# Editing an antibody against a Negativibacillus ribosomal protein

An arginine on a helix of the target lies against both chains of the starting antibody, with a second arginine right beside it. The target is an L7Ae/L30e/S12e/Gadd45 family ribosomal protein from Negativibacillus, possibly just one domain of it. All structures and binding effects here come from computation, not experiment.

Target: MSSQQQISLLSLARRAGKLVLGFDRVAEALRDGKGKGVFCTADLSEKSRKELSFTAQKYGMQPVVLAVTMDQVQHACGKRSGVIALCDEGFSKKLSQLSQLPQDPVS

Starting antibody Fv: VH: EVQLVESGGGLVQPGGSLRLSCAASGFTFRDHFPDWVRQAPGKGLEWVADVDMKEELKIYNQRFKGRFTLSVDRSKNTLYLQMNSLRAEDTAVYYCARSGPKARGLGYWGQGTLVTVSS VL: DIQMTQSPSSLSASVGDRVTITCKASQDFFDEAAWYQQKPGKAPKLLIYSASKRLTGVPSRFSGSGSGTDFTLTISSLQPEDFATYYCQQGDYVVITFGQGTKVEIK

Computed backbone of the complex, before any changes:
Amino acid sequence: MSSQQQISLLSLARRAGKLVLGFDRVAEALRDGKGKGVFCTADLSEKSRKELSFTAQKYGMQPVVLAVTMDQVQHACGKRSGVIALCDEGFSKKLSQLSQLPQDPVS
Amino acid sequence: EVQLVESGGGLVQPGGSLRLSCAASGFTFRDHFPDWVRQAPGKGLEWVADVDMKEELKIYNQRFKGRFTLSVDRSKNTLYLQMNSLRAEDTAVYYCARSGPKARGLGYWGQGTLVTVSS
Amino acid sequence: DIQMTQSPSSLSASVGDRVTITCKASQDFFDEAAWYQQKPGKAPKLLIYSASKRLTGVPSRFSGSGSGTDFTLTISSLQPEDFATYYCQQGDYVVITFGQGTKVEIK
Repeated sequence: MSSQQQISLLSLARRAGKLVLGFDRVAEALRDGKGKGVFCTADLSEKSRKELSFTAQKYGMQPVVLAVTMDQVQHACGKRSGVIALCDEGFSKKLSQLSQLPQDPVS
Repeated sequence: EVQLVESGGGLVQPGGSLRLSCAASGFTFRDHFPDWVRQAPGKGLEWVADVDMKEELKIYNQRFKGRFTLSVDRSKNTLYLQMNSLRAEDTAVYYCARSGPKARGLGYWGQGTLVTVSS
Repeated sequence: DIQMTQSPSSLSASVGDRVTITCKASQDFFDEAAWYQQKPGKAPKLLIYSASKRLTGVPSRFSGSGSGTDFTLTISSLQPEDFATYYCQQGDYVVITFGQGTKVEIK
């Protein structure tokens, strides 16, 4: 249920125009002050997670690890990516809260 | 005035292909997420697909198993639906629709274009 | 996918009646339910979005309520122009899904 809620929130954020996918696009959103929260998928490589953490730290942010995979992101958002930013504080806070809940197995 | 105008419907044989168009006026598609929704005669509504026109991120109803694909022409403010391997059950009125930035409801609809798949 | 199940499939009512249509989702989502009215030969018309918010220009006799999995459209005093088919919709999970419709007929 909570992993499905994470995907549902990402889909909602996409349709609101507040979703950014991909490392370069996320880095740009952070640099421009538009990114309000930074997230990564459960299957993002360790190298990429370290790189994302380093980049996010420059802007005072720490990536939140989600329970969802890159394939689930592609299905819900139209692009396969392990790196995500939300450009809305409300969506960012809610997604962070959902990532702190016990996770269900993702179908 | 916001308008969506569908075109390209018609009679086609099973296994055939057809391309539908949705031309927008009164707004620029770039900042919006247009949808295709269909309705078989006497039946309910069935969502087909949407696209983030800015990022060209496309989401499809998997029921159609890749037979339907979207494309966009930003210069003409137009969305296309390519339909391949058509079946009799694809007979429907096809609507183009649009929602607002934060509302998930489809507040703007075209008048629809009829696709008839018959021998 | 989230299935939306409407009840009833049809009903007969008189002008002035209070009409209630329900829609049940197969699982929770962020209450981004919508309600549509459709008359024969016409495109659907949005009435309610975000479960309870009435679109500008929609008469106040139409109201929406509900949360979680249970959503309701109420017409407080049915008017002659309200005889139509009504659809619910969920809009914040990957695939948008509609209920099967409720036909409201004159008694």

Numbering runs sequentially along each chain. Antibody residues are marked heavy or light, and the rest are the target's. Heavy Asp50 forms salt bridges with Arg14 and Arg15, heavy Asp35 with Arg15, and heavy Glu55 with Arg25. The light chain lies along the helix bearing Ser8 and Leu12. Each variant is compared with the current lead, initially the starting antibody.

1. Heavy Ile59 to Phe, light Gln27 to Glu and light Gly91 to Gln are together predicted to be very harmful. Heavy Ile59 rests against Arg14 and Cys77, while the light residues graze Gln4 and Arg15, respectively. The variant cannot be placed reliably, so crowding by the larger side chains is only a guess.

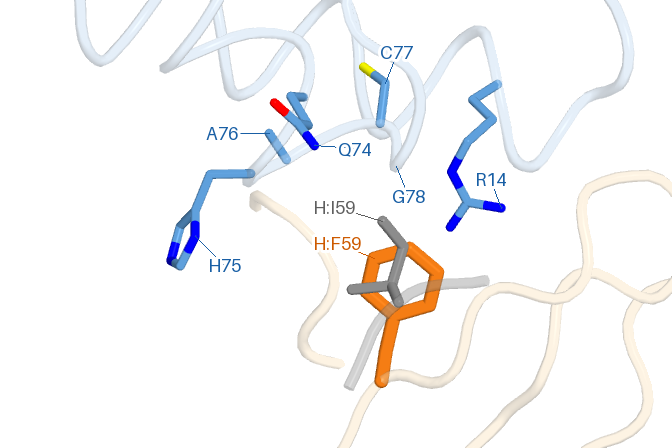
Heavy Ile59 to Phe near Arg14 and Cys77, with the old side chain gray, the new one orange and target residues blue. These views use one predicted model apiece and draw its polar contacts as dashes; some don't hold up in repeat predictions, and the text doesn't count them.

2. With heavy Asp50 to Tyr, heavy Asp52 to Gly and heavy Glu55 to Gly, the variant scores far below the current lead. Its binding geometry is uncertain. CDR-H2 gives up the carboxylates that pair with Arg14, Arg15 and Arg25, which plausibly matters on so positive a surface.

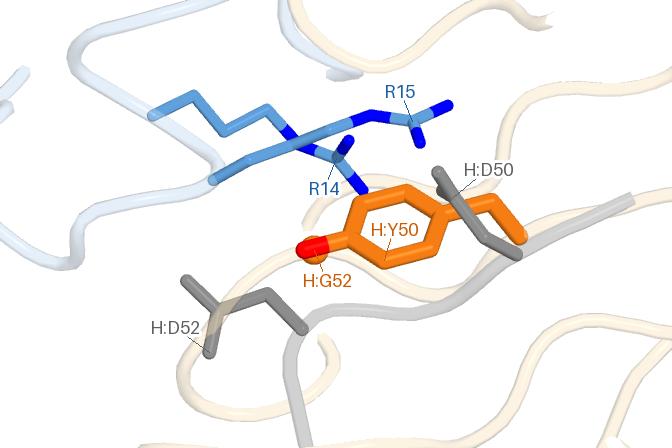
Heavy Asp50 to Tyr and Asp52 to Gly near Arg14 and Arg15, overlaid on the earlier pose.

3. Heavy Ala103 to Met is predicted to be helpful. The alanine in CDR-H3 has no lasting target contact, whereas methionine reaches Ala16, probably adding a little nonpolar packing. This variant becomes the current lead.

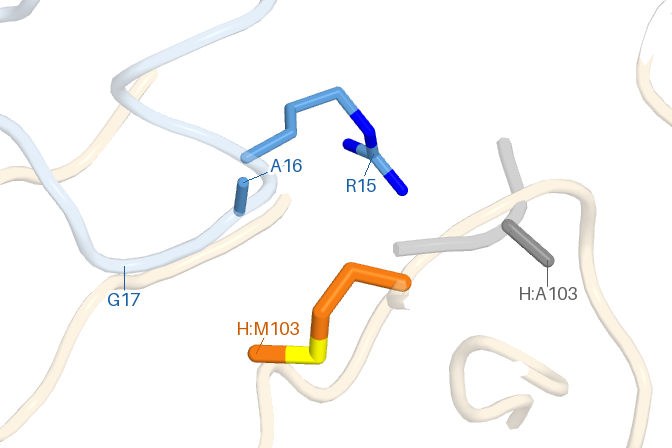
Heavy Ala103 to Met beside Arg15, Ala16 and Gly17.

4. Combining heavy Phe33 to Tyr, heavy Asp50 to Met and light Tyr93 to Trp is predicted to diminish binding sharply. In the current lead, heavy Phe33 covers Arg14, Arg15 and Gly17, and light Tyr93 skims Ser11 and Arg15. No dependable pose emerges, but methionine cannot replace heavy Asp50's salt bridges, making it a suspect.

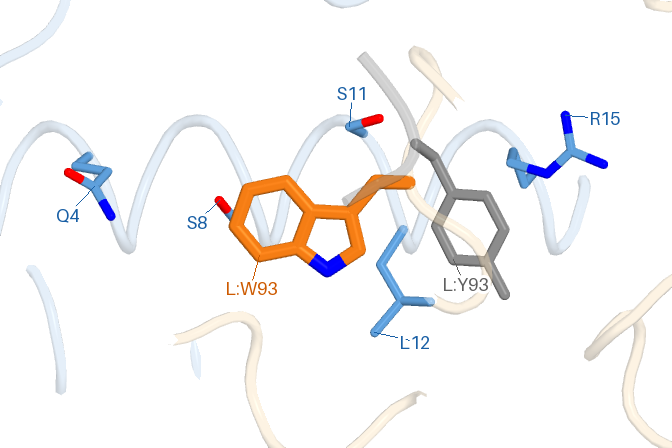
Light Tyr93 to Trp near Ser8, Ser11 and Arg15, overlaid on the earlier pose.

5. Heavy Val51 to Glu, heavy Lys58 to Gln and light Phe30 to Thr give what is expected to be a much weaker binder. Its placement is unresolved. The original heavy residues hardly meet the target, while light Phe30 lies against Ser8, Leu9 and Lys94. Losing that ring may hurt, as may a charge that disturbs CDR-H2's fold.

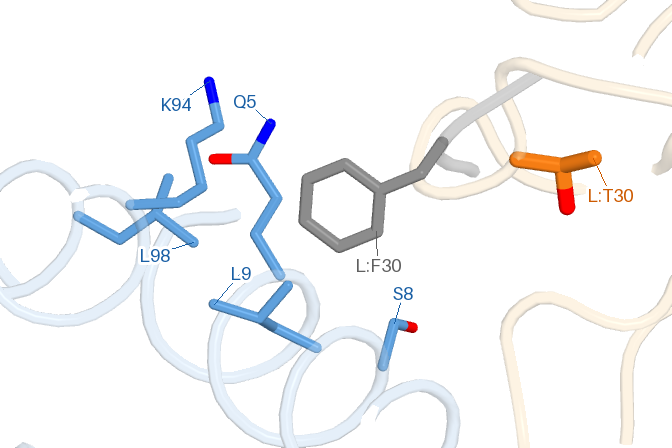
Light Phe30 to Thr near Ser8, Leu9 and Lys94, overlaid on the earlier pose.

6. Heavy Leu57 to Lys, heavy Arg104 to Thr and light Phe30 to Ile are predicted to destabilize the complex greatly. Heavy Leu57 nestles among Arg14, Leu21 and Lys79, with a backbone hydrogen bond to Arg14; the lysine merely brushes Ser8 as the antibody shifts. Heavy Thr104 settles against Leu12 and Ala16, and light Ile30 leaves Ser8 and Leu9 for Phe91. Heavy Ile59 loses Arg14 and light Ile96 loses Arg15, suggesting the new contacts poorly replace the hold on the arginines.

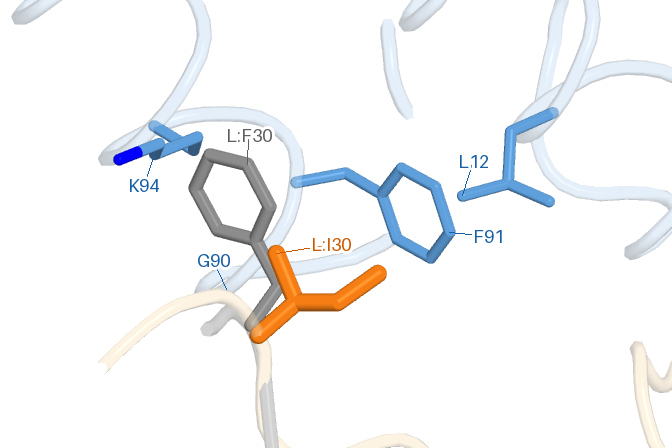
Light Phe30 to Ile near Phe91 and Lys94, with the old antibody overlaid on the new pose.

7. The variant carrying heavy Glu55 to Tyr, heavy Ile59 to Thr and light Tyr93 to Leu scores far below the current lead. It gives up the charge facing Arg25 and some nonpolar bulk beside Arg14 and Cys77. Without a trustworthy pose, the cause stays open.

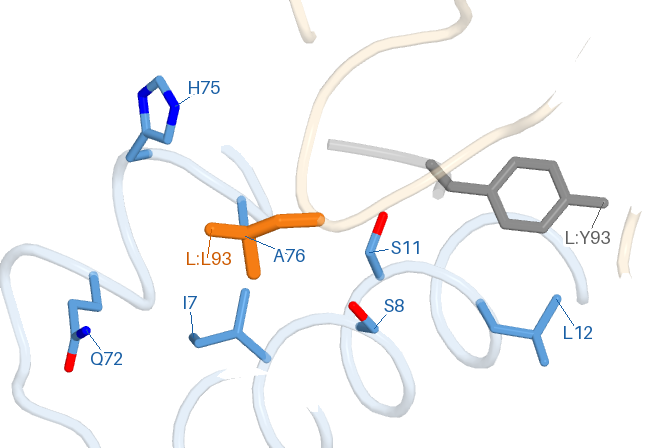
Light Tyr93 to Leu near Ile7, Ser8 and Ser11, overlaid on the earlier pose.

8. Heavy Leu106 to Pro is predicted to be very harmful. The leucine only grazes Arg15, and proline has no stable contact. Elsewhere, heavy Arg104 gains Leu12 and Arg15, while heavy Leu57 trades packing against Arg14 for Gly78. Proline's constrained backbone may reshape CDR-H3 and unsettle the wider interface.

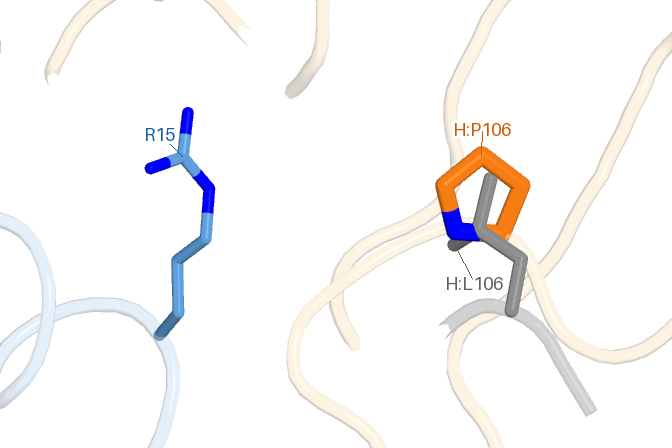
Heavy Leu106 to Pro beside Arg15.

9. Together, heavy Asp50 to Lys, heavy Leu57 to Val and light Ile96 to Pro are predicted to diminish binding severely. The original residues all contact Arg14 or Arg15. The new arrangement is uncertain, but a positive charge replacing the arginines' acidic partner is likely to repel them.

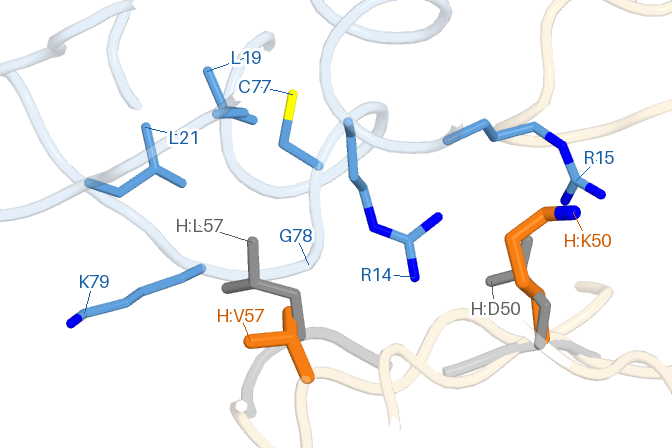
Heavy Leu57 to Val and Asp50 to Lys near Arg14, Arg15 and Leu21, overlaid on the earlier pose.

10. Heavy Phe33 to Val, light Val94 to Tyr and light Ile96 to Leu are predicted to boost binding greatly. Heavy Val33 keeps only Arg15 of the ring's contacts, and light Leu96 also stays against Arg15. Light Tyr94 retains His75 but drops Ala76 and a backbone hydrogen bond to Ser11. The gains appear elsewhere: heavy Glu55 meets Val20, heavy Leu57 meets Leu19, and light Phe29 meets Ser8. The antibody may seat better overall, though no single edit can be credited. All three carry forward into the new current lead.

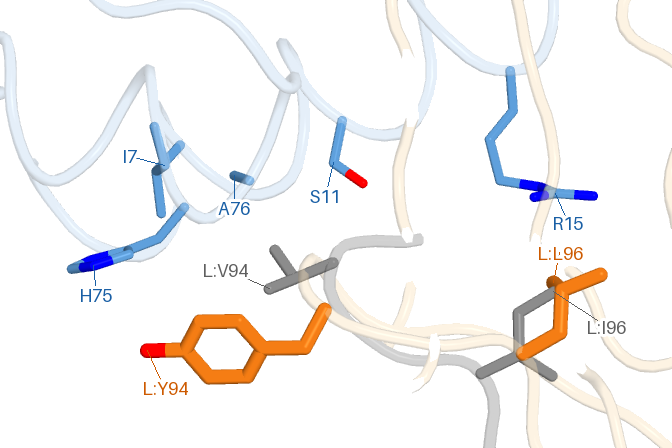
Light Val94 to Tyr and Ile96 to Leu near Ser11, Arg15 and His75.

11. Heavy Ser99 to Ile is predicted to destabilize the complex substantially. Unlike the serine, isoleucine reaches Arg15 and Ala16, and heavy Glu55 gains bonds to Lys79 and the Leu21 backbone. However, heavy Leu57 moves toward Gly78, losing Leu19 and both its packing and hydrogen bond with Arg14. The added bulk seems to lever CDR-H2 out of place.

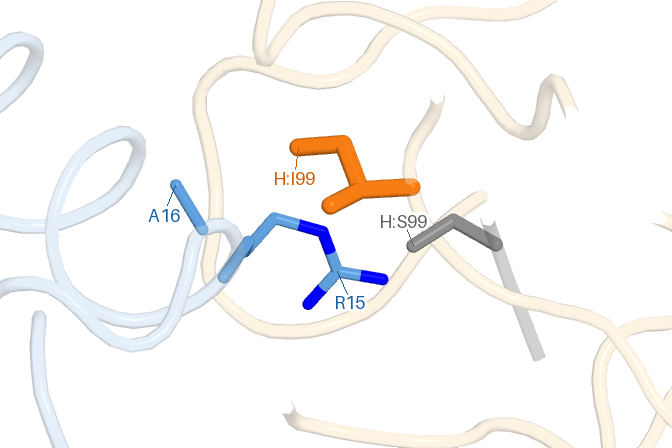
Heavy Ser99 to Ile beside Arg15 and Ala16.

12. Light Tyr93 to Leu, now alone, is predicted to be harmless, with no clear gain. Leucine keeps Ser8 but loses Ile7 and the hydrogen bond to Gln4, and light Phe29 releases Ser8. These contacts appear dispensable, hinting that the heavy edits drive variant 7's result. The current lead stays.

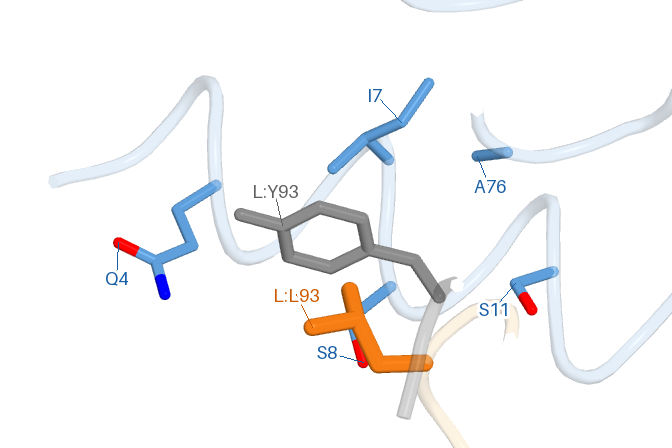
Light Tyr93 to Leu near Gln4, Ile7 and Ser8.

13. Heavy Leu57 to Gln is expected to make a much weaker binder. Glutamine keeps the backbone bond to Arg14, adds another hydrogen bond to it and touches Gly78. Yet leucine's packing against Arg14, Leu19, Leu21 and Lys79 disappears, suggesting this spot needs a nonpolar fit more than a polar partner.

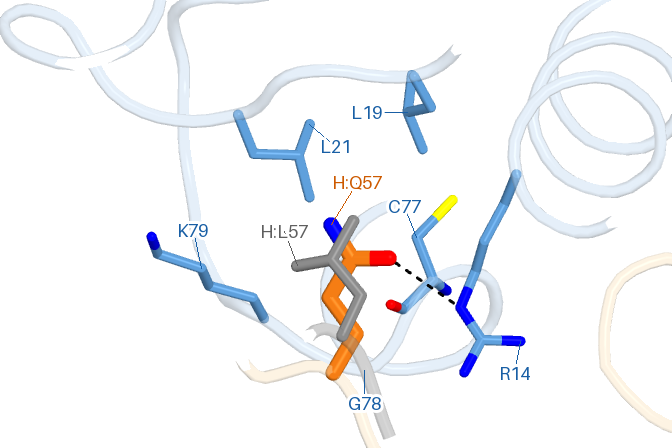
Heavy Leu57 to Gln among Arg14, Leu19, Leu21 and Gly78.

14. With heavy Asp31 to Lys, heavy Asp52 to Glu and light Asp92 to Asn, the variant scores about level with the current lead. Heavy position 31 stays off the target, heavy Glu52 sits closer against Arg14 and Gly17, and light Asn92 skims the helix around Ser11. Other residues lose contact with Leu19, Val20 and Arg15, so gains and losses may cancel. The edits are not kept.

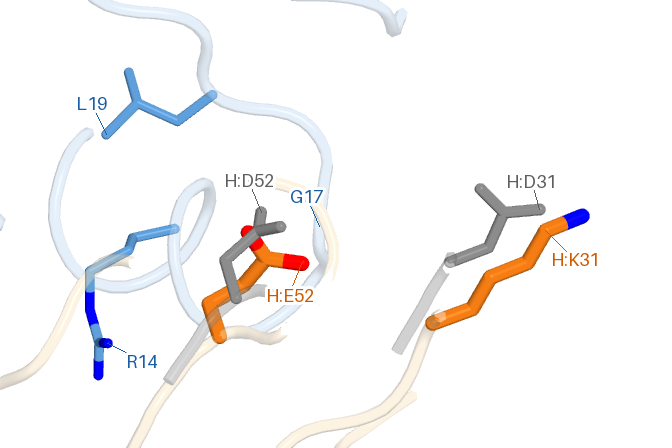
Heavy Asp52 to Glu and Asp31 to Lys, with Arg14, Gly17 and Leu19.

15. Heavy Leu57 to Phe is predicted to be very harmful. The backbone bond to Arg14 survives, as do contacts with Leu21 and Lys79, but the ring lies against Cys77 and Gly78 instead of Arg14 and Leu19. Being nonpolar is apparently not enough; leucine's size and shape seem to matter too.

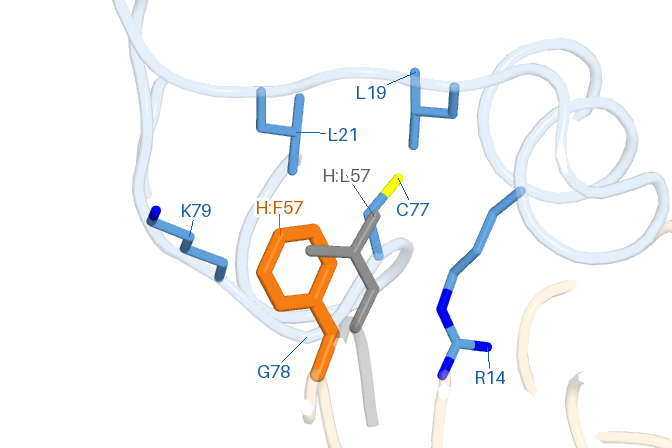
Heavy Leu57 to Phe among Arg14, Leu21, Cys77 and Lys79.

16. Heavy Ile59 to Phe, heavy Arg104 to Phe and light Asp92 to Glu together score far below the current lead. Heavy Ile59 fits against Arg14, Ala76 and Cys77, while the other original residues touch the target only faintly. No reliable pose results. The echo of variant 1 casts suspicion on heavy Phe59 without isolating it.

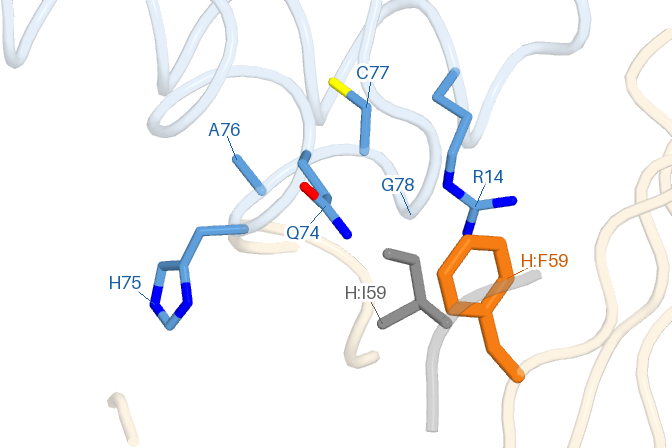
Heavy Ile59 to Phe near Arg14, Ala76 and Cys77.

17. Light Phe29 to Trp is predicted to leave binding essentially unchanged. Either ring lies against Ser8 and Leu12, so the larger one seems to fit without adding anything. The current lead stays.

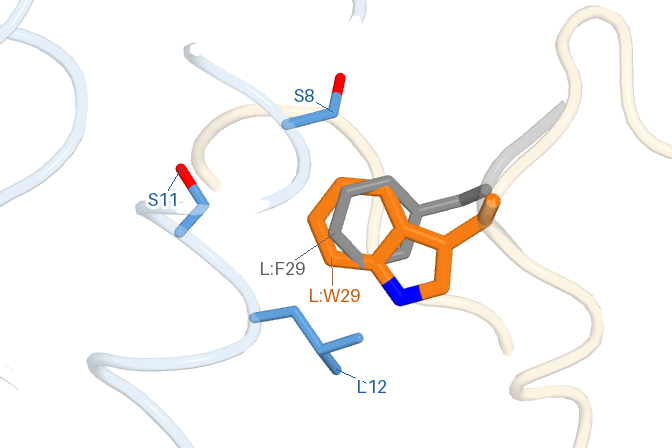
Light Phe29 to Trp beside Ser8 and Leu12.

The best design is variant 10, which carries heavy Met103, heavy Val33, light Tyr94 and light Leu96. It scores far above the starting antibody, and its interface is modelled with confidence.

Final antibody: VH: EVQLVESGGGLVQPGGSLRLSCAASGFTFRDHVPDWVRQAPGKGLEWVADVDMKEELKIYNQRFKGRFTLSVDRSKNTLYLQMNSLRAEDTAVYYCARSGPKMRGLGYWGQGTLVTVSS VL: DIQMTQSPSSLSASVGDRVTITCKASQDFFDEAAWYQQKPGKAPKLLIYSASKRLTGVPSRFSGSGSGTDFTLTISSLQPEDFATYYCQQGDYYVLTFGQGTKVEIK

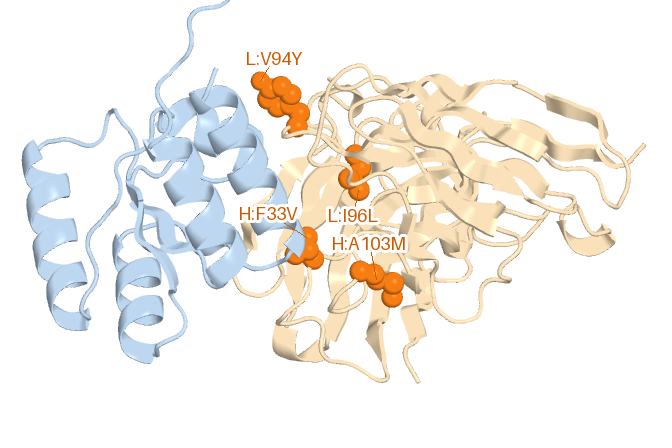
The final complex, with the target pale blue, the antibody pale orange and side chains that differ from the start as orange spheres.

The predictions favor a binder built around Arg14 and Arg15, with acids at heavy 35 and 50 and aliphatic side chains at heavy 33, heavy 59 and light 96. Heavy Glu55 supplies the acid for Arg25. These assignments rest on contacts and combined edits, and heavy 35 is never varied. The evidence is more direct for leucine at heavy 57, against Arg14, Leu19, Leu21 and Lys79, and for methionine at heavy 103, although its Ala16 contact is not prominent in the final model.

On the light chain, the favored design lays aromatic residues 29 and 30 along Ser8 and Leu12, and Tyr94 against His75. Light 29 also tolerates tryptophan, and light 93 leucine.

The predictions argue against glutamine or phenylalanine at heavy 57, isoleucine at heavy 99 and proline at heavy 106. Each of these single edits costs heavy 57 its packing against Arg14, whatever contacts it adds. More tentatively, they discourage removing the charge at heavy 50 or 55, or placing a ring at heavy 59.